Reshaping a minibinder for a homeodomain-like protein

A binding site that mixes aromatic rings with polar loops poses a chemical problem: a partner must cover the rings without stranding polar groups that would otherwise bond to water. The homeodomain-like domain-containing protein from Pseudomonadota presents such a site, with tyrosines on its strands beside a loop carrying threonine, serine and arginine.

The target sequence, possibly one domain of the protein: MIIDEVHIPKIPANVAPYVKALGADEAMRLFLSIGGSCIYLPATSTERSVAARTIGEHNVECLAREIGPGYIKIPLARKWVAATMKAKGASHNEIARTLRADVATVRRWFNDENQMSLFRD

The starting 72-residue minibinder: SHAMLLAALARFLEANGLPPLSPREQDDWIIAALEGNRPLTERMVDPAVSPEEKERIFVEALRRFLEARRRQ

Predicted starting complex, target first:
């Protein structure tokens, strides 16, 4: 049986640490839930942090190990999320609903002659 | 950056006659000083805000935290 997630779109530099730390599915959930927000990644125990209450202790530990401690801004990563959902068979309408975006905007992302731009930022 | 926060915290503690903090205590103080203050945390991650201004913001937050802690 082949797992449906067999490929991941090219990963922008600002998204890559999250995918490496958490995997594509968890990174996508993170971006959808708190993209654009700032969190503090602690250097030590994470159980009492605001970050741990927001994204869970495991995710905080994985991100802190990969990115290092400090304040970070979680990417919105909308184009990468869109591309990842499309690779999994989502329609443009499903992607637009999930991202709270116009379907026309989503269509332009995938009809752009510079398809690679979806992964640059 | 985290290193800037740690350096500023160390200078703040020394200036106030307080002992150095363990790494866990450092995280706790950073969180306590800035937690829940979105305008401040957004400035801490803003690349347009200079490192010097980020330090001033953090030191003021530490001052307010220390004052509040002493009232408890």
């Amino acid at each position: 049986m082949i797992i449906d997630e067999v490929h991941i779109p090219k990963i922008p530099a600002n998204v890559a640490p999250y995918v490496k730390a958490l995997g594509a599915d968890e990174a996508m959930r993170l971006f959808l839930s708190i993209g654009g927000s700032c969190i503090y990644l602690p250097a030590t125990s994470t159980e009492r942090s605001v970050a741990a209450r927001t994204i869970g202790e495991h995710n905080v530990e994985c991100l802190a190990r990969e990115i290092g401690p400090g304040y970070i801004k979680i990417p919105l990563a909308r184009k990468w999320v869109a591309a990842t959902m499309k690779a999994k068979g989502a329609s443009h309408n499903e992607i637009a609903r999930t991202l709270r975006a116009d379907v026309a905007t989503v269509r332009r992302w995938f009809n752009d002659e510079n398809q690679m731009s979806l992964f640059r930022d | 950056s985290h290193a800037m926060l740690l350096a500023a915290l160390a200078r703040f503690l020394e200036a106030n006659g307080l002992p150095p903090l363990s790494p866990r205590e450092q995280d706790d103080w950073i969180i306590a000083a800035l937690e829940g203050n979105r305008p401040l945390t957004e400035r801490m991650v803003d690349p347009a805000v200079s490192p010097e201004e980020k330090e001033r913001i953090f030191v003021e937050a530490l001052r307010r935290f220390l004052e509040a802690r002493r009232r408890q």

All structures here, and every judgment of how a change affects binding, are computed rather than measured.

At the start, binder H2 on the first helix and D27, I30 and I31 on the second surround target Y40. Farther along the second helix, L34, T41 and V45 cover target Y71, while E35 lies against target V50. Changes always refer to the binder, and each variant is built from and compared with the working design, the best one so far.

The first variant combines D27I with E42V, and computed binding goes down sharply, leaving no reliable model of the complex. Binder D27 hydrogen bonds to target Y40 and T44 and to the backbone of A43 and T44, whereas binder E42 only grazes target C38. An isoleucine side chain cannot form those bonds, which makes D27I the likelier cause.

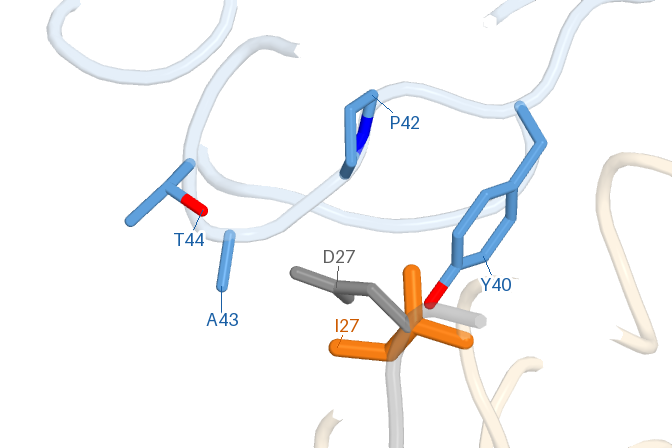
D27I is shown with the old side chain gray, the new one orange, and target Y40, P42, A43 and T44 blue. Dashes in these pictures mark polar contacts in a single prediction; only those that persist from model to model count as bonds in the text.

Pairing D27N with E35M is predicted to weaken binding greatly. The binder has no dependable placement. The changes alter both the polar anchor at target T44 and the side chain against target V50, so this pair alone cannot assign blame.

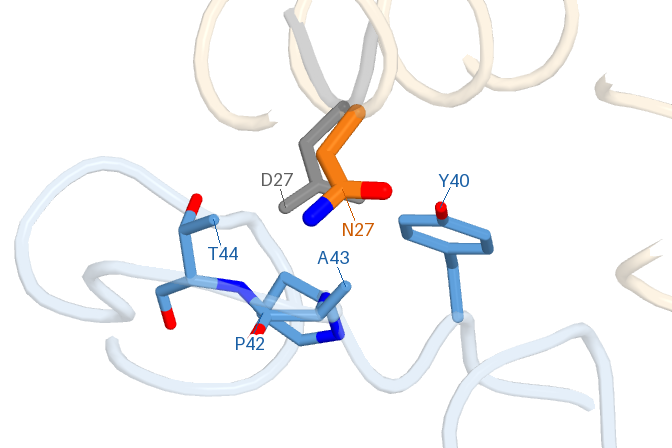
D27N, overlaid on the earlier design's pose, appears with target Y40, P42, A43 and T44.

L5M together with P23R is predicted to be neutral. Methionine rests against target Y71, which leucine only brushed, and position 23 stays at the fringe of target T44. Extra contact need not bring a gain, and the starting sequence remains the working design.

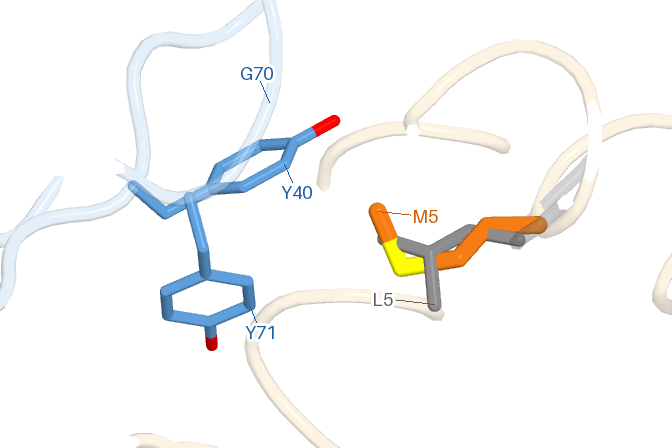
L5M is shown with target Y40, G70 and Y71.

With D27N alone, the modelled interface deteriorates severely, and no convincing complex emerges. Asparagine has nearly the shape of aspartate, but loses the charge and replaces an accepting oxygen with a hydrogen bond donor. The target groups around Y40, A43 and T44 therefore seem to need a carboxylate. This change would suffice to explain the loss seen with E35M.

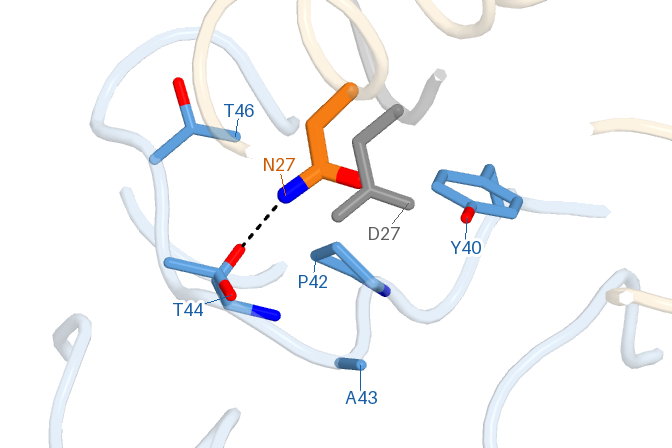
D27N is shown among target Y40, P42, A43, T44 and T46.

The next variant carries P23N and E42Y, and the modelled interface improves, making it the working design. Both positions are peripheral: binder N23 skims target T44, and Y42 skims target C38 and Y71. Elsewhere, binder L5 and L34 settle against target Y40, E35 bonds to its backbone, and binder R24 no longer sits near the like charge of target R48. The benefit may come from a small shift in seating.

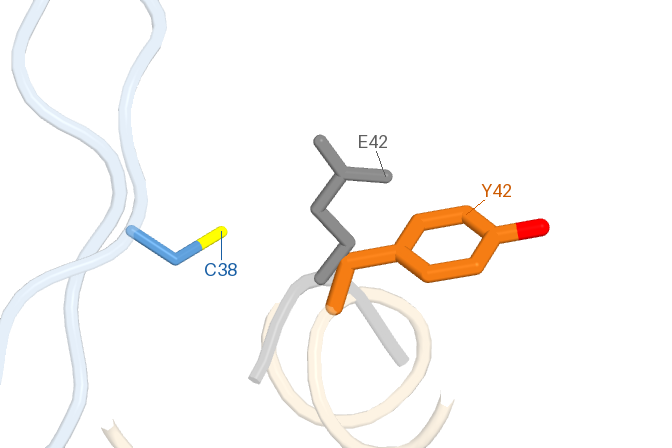
E42Y is shown beside target C38.

N23P restores the original proline, and computed binding goes up. Position 23 still hardly meets target T44, but binder D27 now packs against T44 and I31 against target R48. Proline may steady the beginning of the second helix. This new working design differs from the start only by E42Y, which thus earns credit for the net gain.

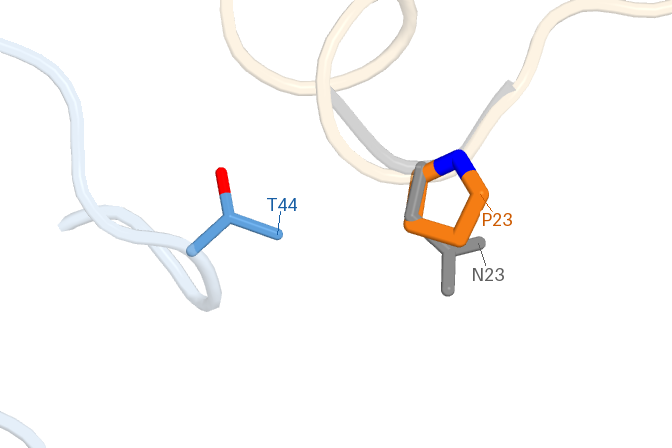
N23P is shown beside target T44.

Combining H2N with I31D is predicted to be strongly deleterious, and the bound arrangement becomes uncertain. Binder H2 had bonded to target Y40 and lain against P69, while I31 covered target Y40, R48 and S49. Both changes disturb the surroundings of the same ring, and either could be responsible.

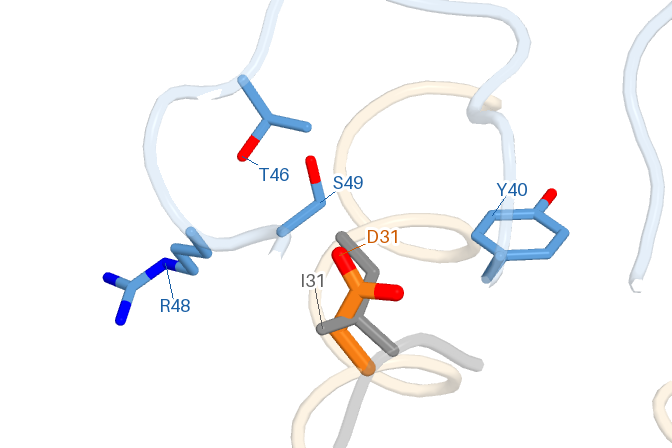
I31D, overlaid on the earlier design's pose, appears with target Y40, T46, R48 and S49.

With E35M and T41I, the modelled interaction gets much weaker, and the binder cannot be placed reliably. In the working design, E35 bonds to the target backbone at Y40 and V50, and T41 bonds to target Y71. Neither hydrophobic replacement can reproduce those bonds, a plausible reason for the loss.

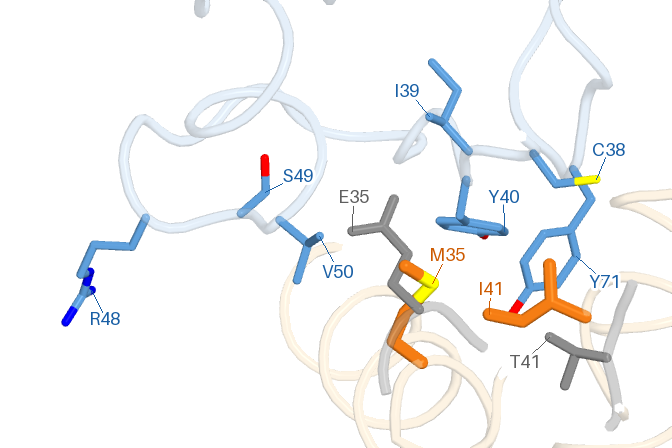
E35M and T41I are shown with target residues including Y40, V50 and Y71.

D27E and E35P together send computed binding far down, with no trustworthy complex to inspect. Glutamate keeps the charge but may overshoot the bonding positions at target A43 and T44. Proline removes the side chain that bonded to the target backbone and may also distort the helix. The two effects cannot be separated here.

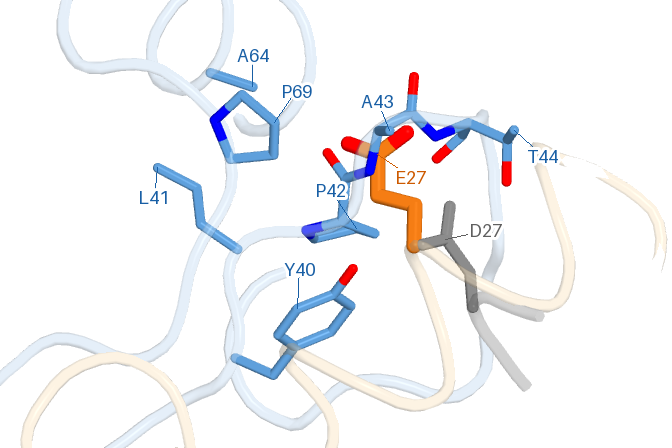
D27E, overlaid on the earlier design's pose, appears with target residues including Y40, A43 and T44.

When D27S accompanies T41I, the modelled interface deteriorates badly and has no well-defined arrangement. Serine is short and uncharged, probably a poor substitute at the target loop, while isoleucine lacks the hydroxyl for bonding to target Y71. The working design still carries only E42Y.

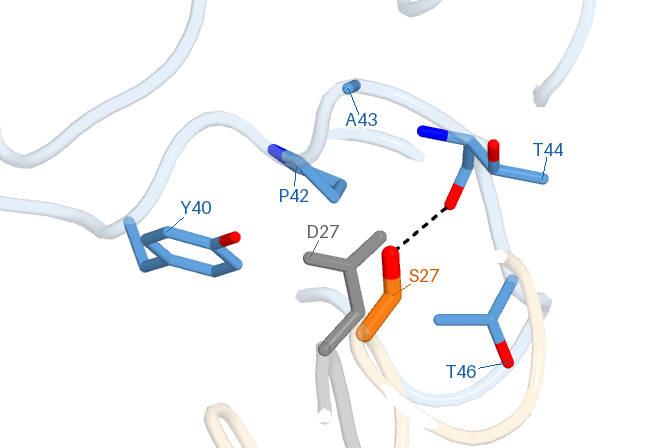
D27S is shown among target Y40, P42, A43, T44 and T46.

I31D paired with G36E is predicted to strengthen binding, and both enter the working design. Binder D31 keeps contact with target Y40 and S49 and adds a hydrogen bond to the backbone of V50, while E36 makes no lasting contact. The new bond is the likeliest benefit, although binder E35 gives up its bond to the backbone of target Y40. Since aspartate fits here, H2N becomes the main suspect in the earlier pairing, unless G36E is compensating.

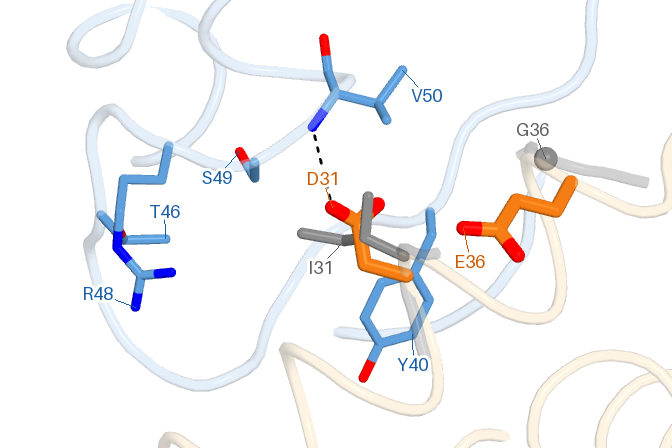
I31D and G36E are shown with target Y40, T46, R48, S49 and V50.

With D31E and R38L, the modelled interaction gets weaker. Glutamate keeps the contacts of aspartate and also bonds to the backbone of target A51. However, leucine forfeits the bond from binder R38 to the backbone of target C38, and a salt bridge between binder D28 and target R48 disappears. These losses apparently outweigh the added bond.

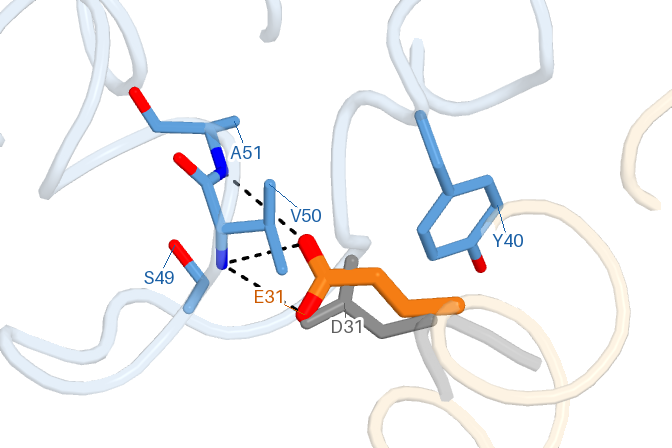
D31E is shown with target Y40, S49, V50 and A51.

The combination of I30V and D31A is predicted to be deleterious. Both smaller side chains still touch target Y40, but alanine loses target S49 and V50, including the backbone bond. The salt bridge from binder D28 goes too. This supports a role for aspartate at 31, though trimming I30 may contribute.

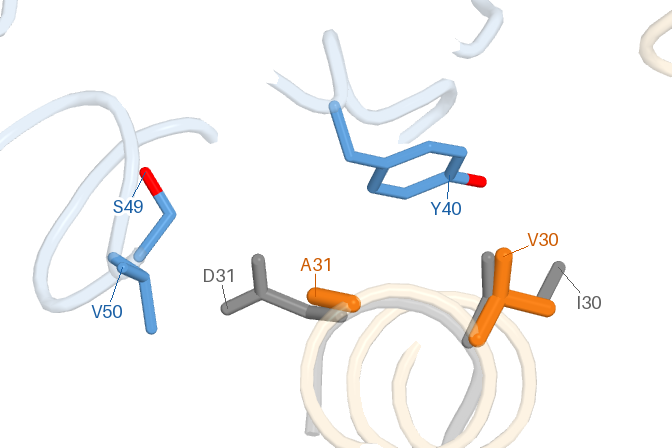
D31A and I30V are shown with target Y40, S49 and V50.

After L34M and E35L, computed binding goes down steeply. Binder L34 spanned both target tyrosines, whereas methionine contacts only Y71. L35 still meets target V50, but binder L5 leaves target Y40 and R38 loses its backbone bond. The pair seems to loosen the fit well beyond the changed positions.

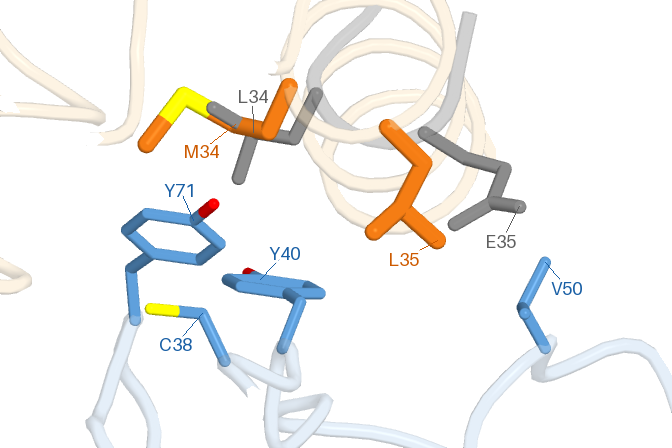
L34M and E35L are shown with target C38, Y40, V50 and Y71.

H2W with D31S is predicted to weaken binding substantially. Tryptophan lies against target Y40, A43 and P69 but lacks the histidine's hydrogen bond to Y40. Serine loses the backbone bond to target V50, and binder D28 again loses its salt bridge. A larger ring appears unable to make up for these polar interactions.

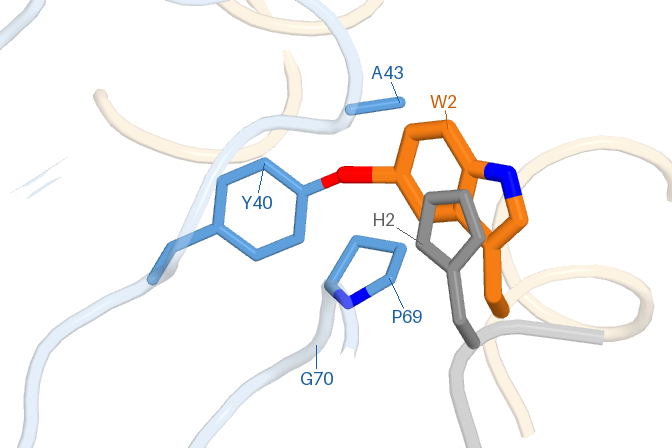
H2W is shown with target Y40, A43, P69 and G70.

With I30P and T41S, the modelled interface deteriorates drastically, leaving the binder's position unresolved. Proline probably disrupts the helix where I30 meets target Y40. Serine keeps a hydroxyl but lacks the methyl group that may help threonine fit against target Y71. Neither change is kept.

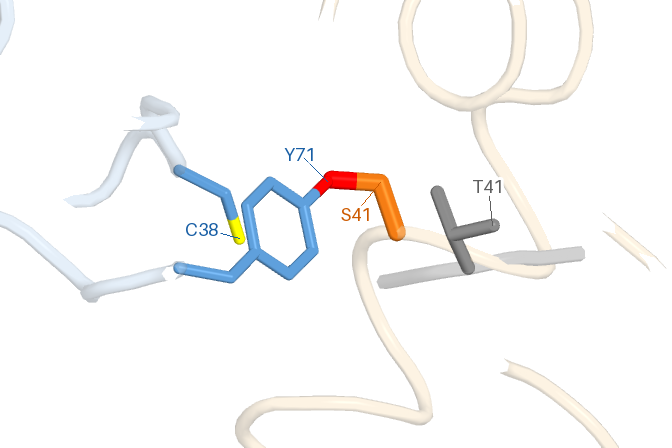
T41S, overlaid on the earlier design's pose, appears with target C38 and Y71.

The best design overall carries I31D, G36E and E42Y. Its interface is modelled with confidence, and its predicted binding is far stronger than at the start.

Its sequence: SHAMLLAALARFLEANGLPPLSPREQDDWIDAALEENRPLTYRMVDPAVSPEEKERIFVEALRRFLEARRRQ

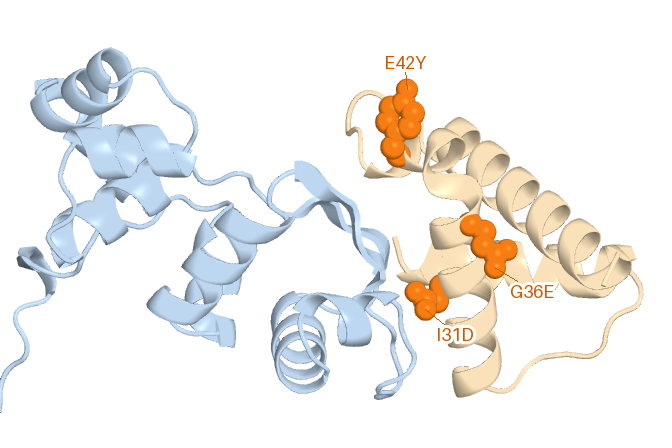
The final complex shows the target in pale blue, the binder in pale orange, and the I31D, G36E and E42Y side chains as orange spheres.

The predictions favor a binder that covers target Y40 and Y71 while bonding to the nearby backbone. The clearest requirement is aspartate at binder position 27, where even asparagine is poorly tolerated. Aspartate is also preferred at 31, facing target V50. Hydrophobic binder residues L5, I30, L34, M44 and V45 cover the rings, with H2 and T41 supplying hydrogen bonds to them. Around these, the favored design has binder D28 paired with target R48, E35 against target V50, R38 reaching the target backbone, and P23 and Y42 at the margins.

The predictions argue against trading these polar side chains for hydrophobic ones, replacing H2, or putting proline in the middle of the second helix, though these warnings rest on paired changes. They favor polar groups of suitable charge and reach over added bulk.